The target was a bacterial helix-turn-helix domain-containing protein.

Target sequence: MNLGDIGTYIRERRRVLGITLKDLAELSGIGINTLNKIELGQANPTFRILMELFDVLGLEMSLSPKRTDVMKGPES

Starting nanobody, numbered sequentially along the chain: QVQLQESGGGLVQPGGSLRLSCAASGSISSMYRMGWYRQPPGKQREWVATIFNSGKLKYADSVKGRFAISRDNAKNTVYLQMNDLKPEDTAVYYCNAVRGRTASWGQGTQVTVSS

The two are predicted to dock like this:
Amino acid sequence: MNLGDIGTYIRERRRVLGITLKDLAELSGIGINTLNKIELGQANPTFRILMELFDVLGLEMSLSPKRTDVMKGPES
Amino acid sequence: QVQLQESGGGLVQPGGSLRLSCAASGSISSMYRMGWYRQPPGKQREWVATIFNSGKLKYADSVKGRFAISRDNAKNTVYLQMNDLKPEDTAVYYCNAVRGRTASWGQGTQVTVSS
């Protein structure tokens, strides 16, 4: 998942909810130009900005472990 | 899909009060958020107030201190108490509810503030 994926998801979620970019800006307290860039994947928003957007949009973020080799250290 | 029906609109003089209601066809306790939007004559629809499932409230700057959003889960109804009404509050008011992947919108109720 990258900034472009997150931005697309935010835009599609906003459109499904039937609200404008201006509505989202006022509801979230985030500037409209910043929101536009976030939706386009052209901004690197802070975690606080993302959490406020997700809260307003009714989205949540969760973490899952990746299946990887954890024994890649230089030990021994 | 949840159906929403607004009521309580009407004609009121400046400084007056109205209470809007939004009745839902299902349990509102499952809604992540519910809110009010309005469309003034000749303008785009704009956000007014929101109540989240957590009880958190948010208001547009233009209505802070004059409007109060509340809910009654037992009646599956959200309210907008509008006090100190001004001509610029004239609009069709729409109720909105968000649950899971979708939002529902009501048909709107007209509020007209005129002397």

All structures and effects on binding were computed rather than measured.

The first round applied R33->K in CDR1 and K56->Q in CDR2 to the starting nanobody, the initial baseline, and the variant came out far behind in the prediction. Binder R33 had hydrogen-bonded to the backbone of target V56, and binder K56 had formed a salt bridge with target D55. The variant could not be placed reliably on the target. Neutral glutamine cannot keep a salt bridge, but the two effects were not separated.

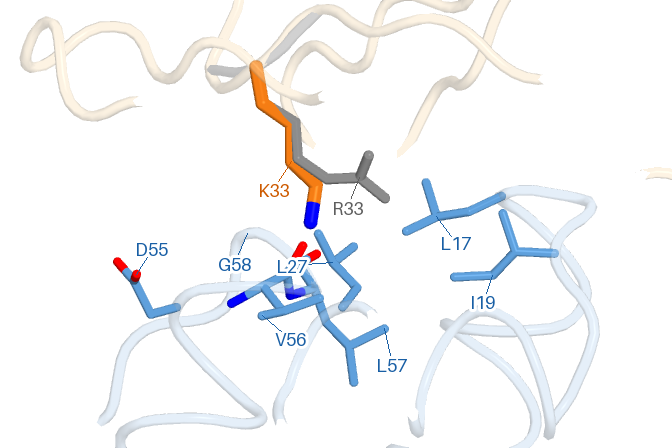
R33->K overlaid on the earlier pose near target D55 and V56, with the old side chain gray, the new one orange and target residues blue. Only one of the repeated predictions is pictured each time, with dashes for its possible hydrogen bonds; the text counts only contacts that most of the models share.

Round 2 tested N53->S in CDR2, which underperformed the baseline in silico. Neither asparagine nor the shorter serine made a consistent contact with the target, so the contacts did not explain the loss.

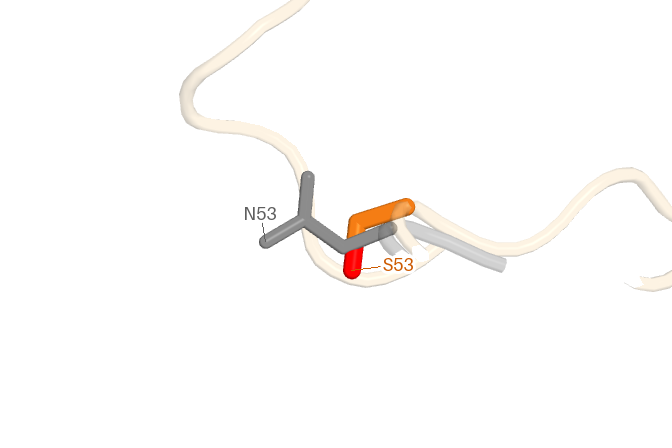
N53->S, with no target residue near enough to be drawn.

With V98->W and R101->Y in CDR3, the round 3 variant was predicted to bind far worse. Binder V98 had rested against target L17, while the backbone of binder R101 had hydrogen-bonded to target R13. No dependable binding mode emerged. Tryptophan may have been too bulky for the space beside L17, although it was not tested alone.

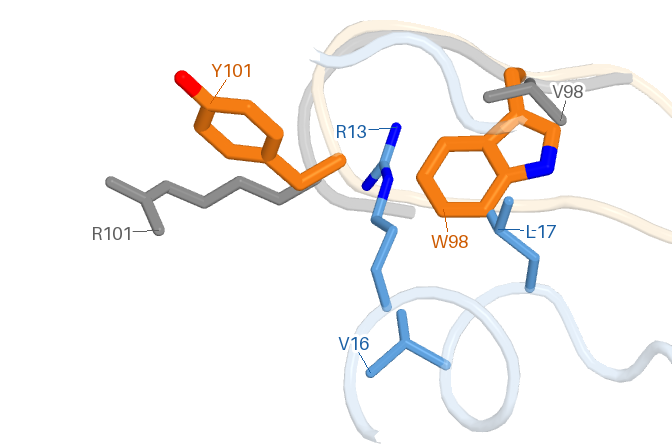
V98->W and R101->Y overlaid on the earlier pose, with target R13, V16 and L17.

Round 4 combined K56->T, V98->Y, G100->D and A103->M, and fell far behind in the prediction. The original residues had supplied the salt bridge to target D55, a backbone hydrogen bond from G100 to target R13, and two small nonpolar side chains against target L17. The variant's placement was uncertain, with lost charge pairing and crowding at L17 both plausible causes.

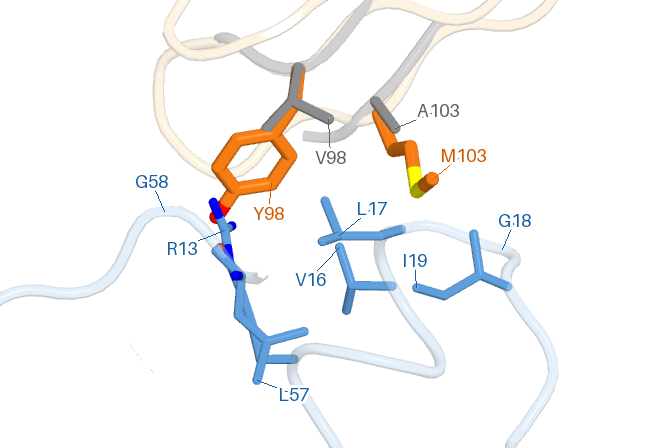
V98->Y and A103->M overlaid on the earlier pose, around target V16, L17 and I19.

In round 5, R33->K, F52->G, K56->S and G100->Y together underperformed by a wide margin in silico. Binder F52 had lain against target V56, and the other three residues had made polar contacts with target V56, D55 and R13. Glycine left no side chain to cover the valine, but without a reliable complex no single cause could be assigned.

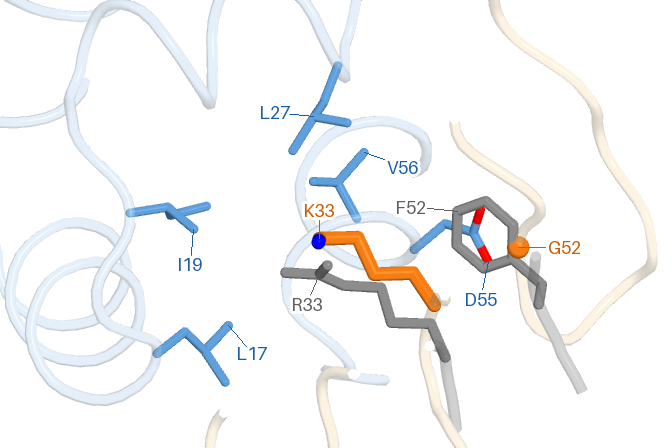
R33->K and F52->G near target L27, D55 and V56.

F52->N alone, in round 6, was predicted to bind far worse. A small polar amide replaced the ring that had covered target V56, and the nanobody no longer had a well-defined position. This suggested that the interface depended on hydrophobic packing at this site.

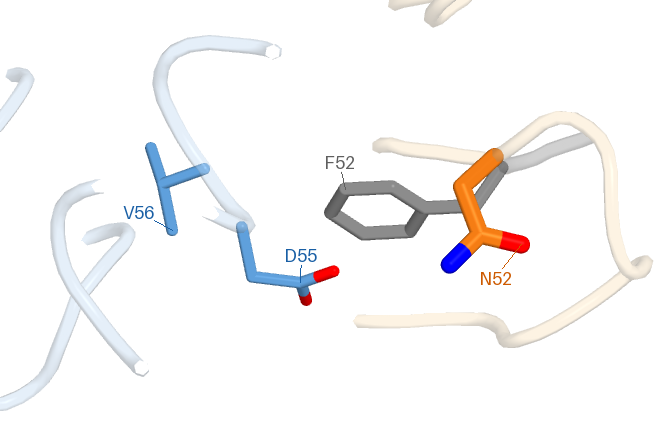
F52->N overlaid on the earlier pose, beside target D55 and V56.

Round 7 introduced R33->Q, which came out far ahead in the prediction and became the baseline. Whereas arginine had hydrogen-bonded to the backbone of target V56, glutamine only grazed that residue, so the contacts did not account for the gain. A shorter, neutral side chain may have been easier to accommodate near the target's nonpolar L17, I19 and L27.

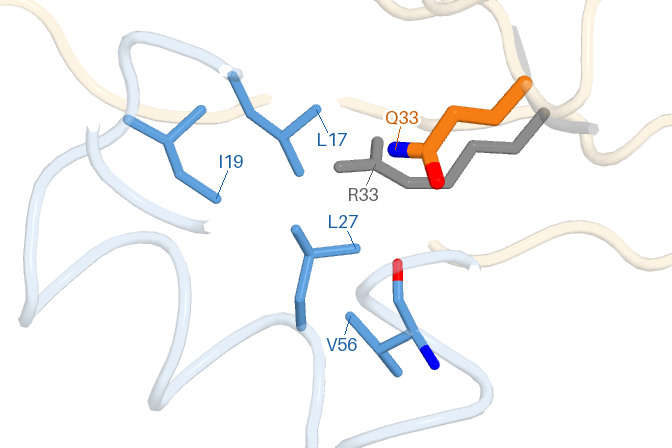
R33->Q among target L17, I19, L27 and V56.

F52->L, in round 8, underperformed the new baseline in silico. Leucine made only marginal contact with target D55 and V56. Hydrogen bonds were also lost from binder Y32 to the target D55 side chain, from binder K58 to the target L27 backbone, and from the binder D61 backbone to target E26. Hydrophobicity alone appeared insufficient, and the ring's size or flat shape probably mattered.

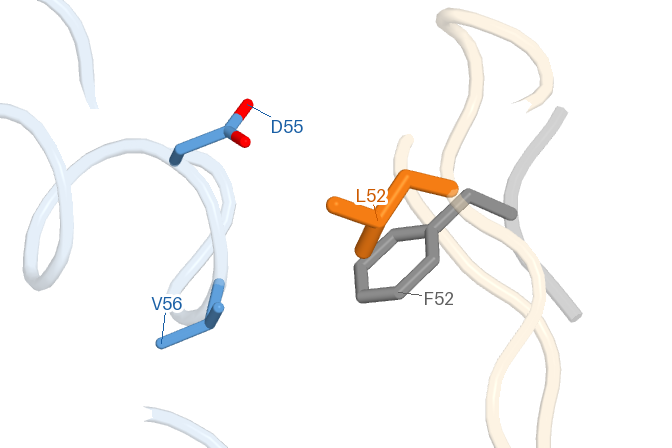
F52->L beside target D55 and V56.

Round 9 paired Y32->S in CDR1 with G100->R, and predicted binding was far worse. Binder Y32 had hydrogen-bonded to both the backbone and side chain of target D55 and rested on target G58; serine merely brushed target R13 and G58. Position 100 kept its backbone bond to R13, and binder Q33 gained a bond to the target V56 backbone. Losing the tyrosine contacts was a possible cause, though it was not isolated.

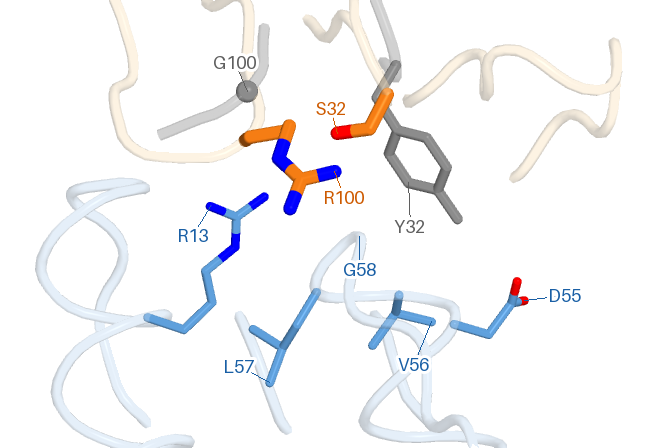
Y32->S and G100->R with target R13, D55 and G58.

The round 10 set, Q33->S, K56->N, R101->D and A103->P, finished far behind in the prediction. Binder Q33 and R101 had touched the target only lightly, whereas K56 had paired with target D55 and A103 had packed against target L17. Disturbing these firmer contacts may have mattered, but the new complex was too uncertain to interpret.

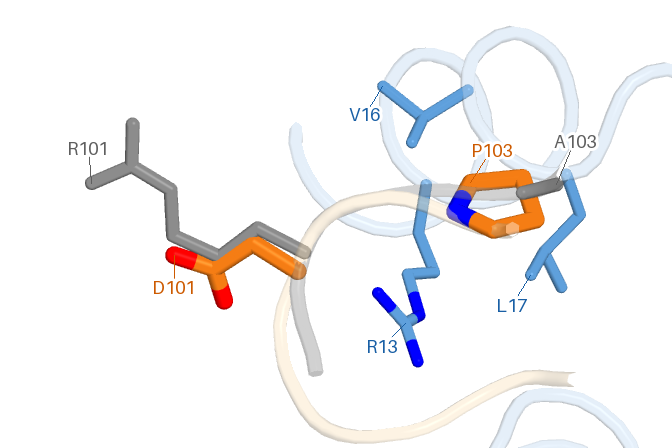
A103->P and R101->D near target R13, V16 and L17.

Round 11 combined Y32->S, K56->R, G100->R and R101->I, which outperformed the baseline in silico and were all carried forward. Serine again gave up the tyrosine's hydrogen bonds, but binder R56 formed salt bridges with both target E52 and D55, where lysine had reached only D55. The backbones of binder R99 and I101 joined that of position 100 in bonding to target R13. Binder R45 gained a salt bridge to target D23, and binder Q33 bonded to the target V56 backbone. Binder D61 lost its backbone bond to target E26, along with the close approach of their like charges.

Because this variant differed from that of round 9 only by K56->R and R101->I, one or both accounted for the reversal. Arginine's broad guanidinium group plausibly suited two carboxylates a helical turn apart.

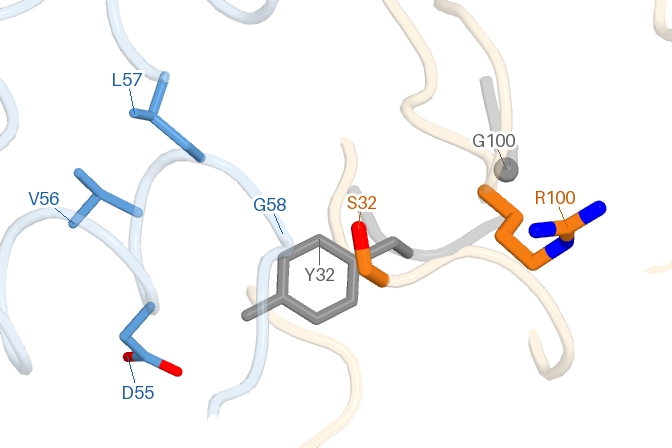
Y32->S and G100->R with target D55, V56, L57 and G58.

In round 12, S32->A, F52->Y, V98->P and R100->E gave a variant predicted to bind far worse. The replaced residues had contacted target G58 (lightly), V56, L17 and R13, respectively, and no trustworthy arrangement was found afterward. An added hydroxyl near V56 or a proline constraining CDR3 could each have contributed.

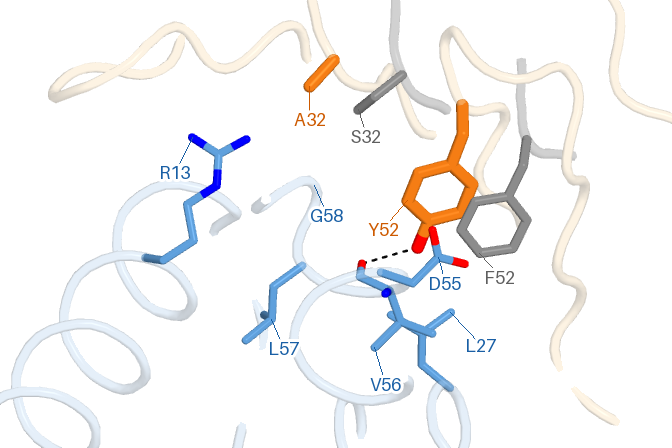
F52->Y and S32->A near target D55, V56 and G58.

Q33->K, tested alone in round 13, greatly underperformed in silico. Glutamine had hydrogen-bonded to the target V56 backbone, and the lysine variant lacked a credible docked position. Together with the earlier gain on replacing arginine, this suggested that positive charge was unfavorable at binder position 33.

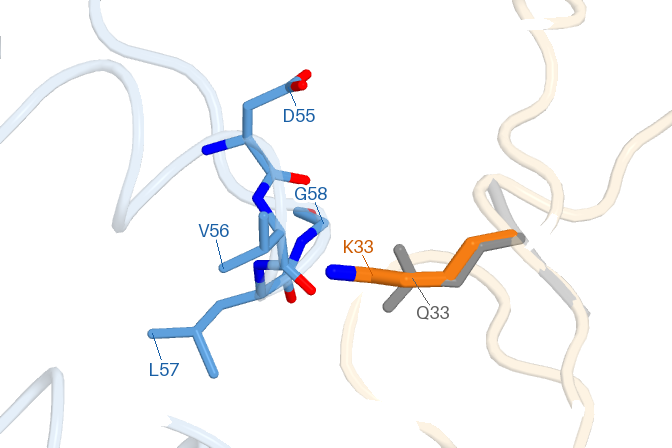
Q33->K overlaid on the earlier pose, beside target D55, V56, L57 and G58.

Round 14 applied S54->N, R56->N, I101->D and A103->P, and came out far behind in the prediction. Binder position 54 remained without a steady contact, while N56 lost both salt bridges. D101 lost the backbone bond to target R13, as did binder R99, and P103 lay against target V16 instead of L17. Target D23 also lost its packing with binder Y37 and its salt bridge with binder R45, so the disruption extended into the framework.

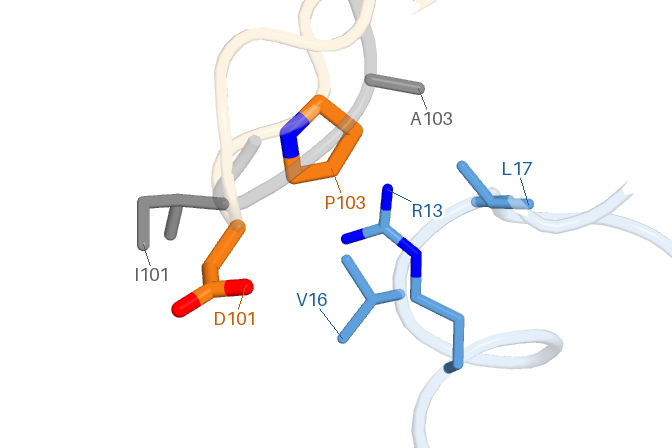
A103->P and I101->D with target R13, V16 and L17.

F52->R, R56->Q, R99->V and R100->Y, in round 15, were together predicted to bind far worse. They removed the ring on target V56 and the charge facing target E52 and D55, and altered two residues whose backbones had held target R13. The new contacts could not be established, but the result agreed with earlier losses on replacing F52.

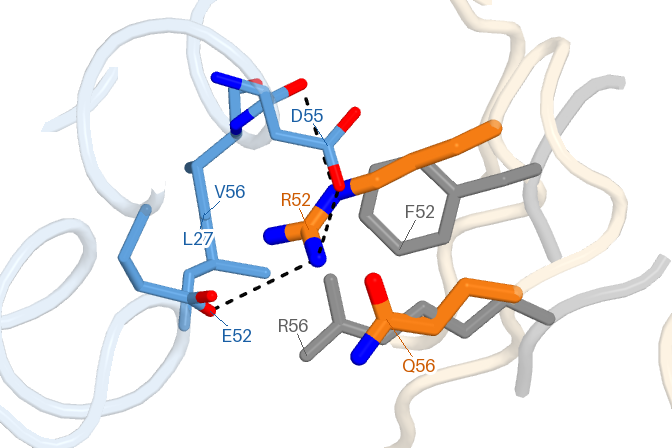
F52->R and R56->Q near target L27, E52, D55 and V56.

Round 16 paired R56->N with T102->S in CDR3 and underperformed heavily in silico. Asparagine made no lasting contact in place of the salt bridges to target E52 and D55, and binder K58 lost its bond to the target L27 backbone. Serine only skimmed target V16, whose backbone had hydrogen-bonded to threonine. Either substitution could have contributed.

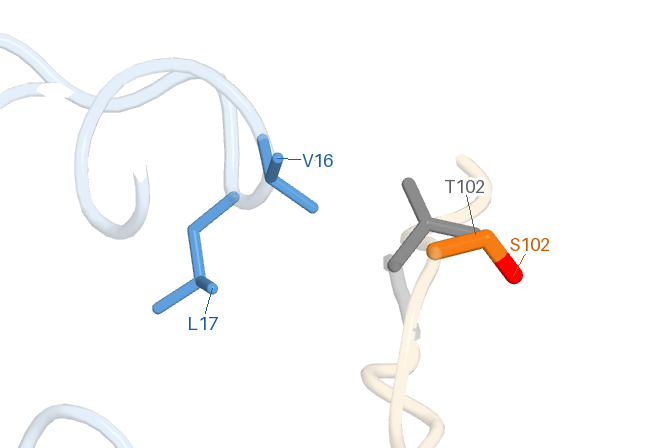
T102->S beside target V16 and L17.

In round 17, V98->T and R99->Y came out behind in the prediction. Threonine still packed against target L17, and tyrosine retained the backbone bond to target R13, so the contacts offered no explanation. Placing a hydroxyl against leucine may have carried a cost.

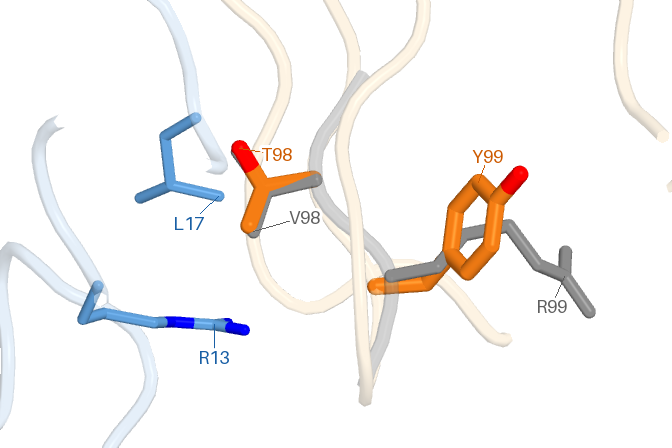
V98->T and R99->Y with target R13 and L17.

Round 18 combined M31->L in CDR1 with T102->S; the variant was predicted to bind better and became the baseline. Neither residue at binder position 31 engaged the target consistently, and serine exchanged the bond to the target V16 backbone for glancing contacts with target R13, V16 and L17. These contacts did not explain the gain. The result did point to R56->N as the likelier liability in round 16.

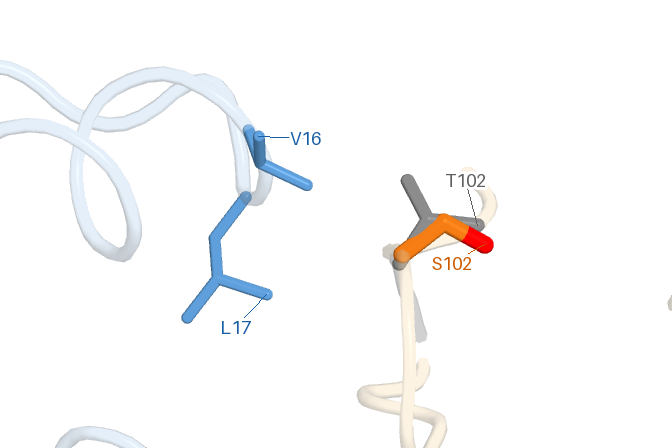
T102->S next to target V16 and L17.

N96->I in CDR3, in round 19, underperformed in silico. Asparagine had made no stable target contact, and isoleucine scarcely reached target L17, while framework W47 lost its packing against target D23. The branched side chain may have shifted the neighboring framework surface.

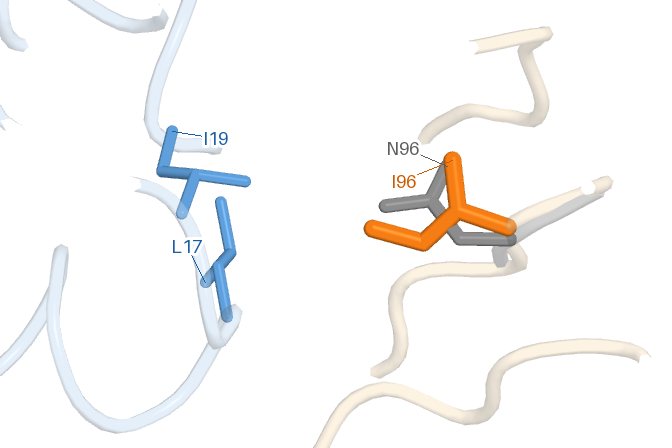
N96->I near target L17 and I19.

The best design was therefore that of round 18, which carried M31->L, Y32->S, R33->Q, K56->R, G100->R, R101->I and T102->S. It was predicted to bind far better than the starting nanobody, and its interface was modelled with confidence.

Final sequence: QVQLQESGGGLVQPGGSLRLSCAASGSISSLSQMGWYRQPPGKQREWVATIFNSGRLKYADSVKGRFAISRDNAKNTVYLQMNDLKPEDTAVYYCNAVRRISASWGQGTQVTVSS

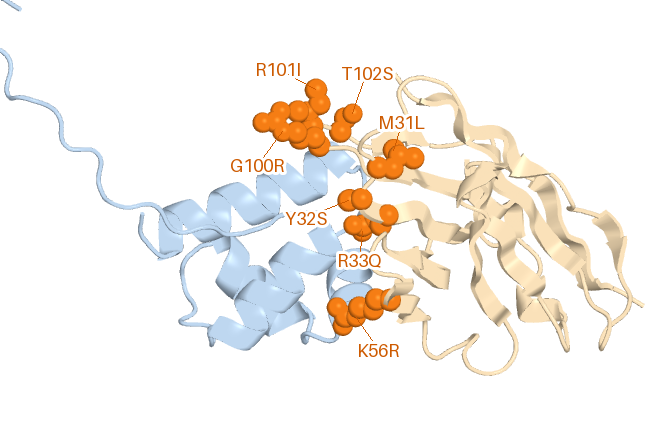
The final complex, with the target pale blue, the binder pale orange and side chains that differ from the start as orange spheres.

Overall, the predictions favored a binder that met target V56 with phenylalanine at position 52 and a neutral, hydrogen-bonding glutamine at 33, the two interface preferences supported by single substitutions. Grouped substitutions further suggested positive charge at 56, with arginine reaching target E52 and D55, and small nonpolar residues at 98 and 103 against target L17. Target R13 was held by the backbone of binder positions 99 and 100, so loop shape may have mattered more there than side-chain identity.

Unchanged residues completed the modelled interface. Binder K58 paired with target E52 and bonded to the L27 backbone, framework R45 paired with target D23, and the framework aromatics Y37, W47 and W105 covered target G18, I19, D23, E26 and L27. The predictions disfavored positive charge at binder position 33, smaller residues at 52, serine at 53 and isoleucine at 96. Less certainly, since these were tested only in combination, they also disfavored neutral residues at 56 and bulky residues or proline at 98 and 103.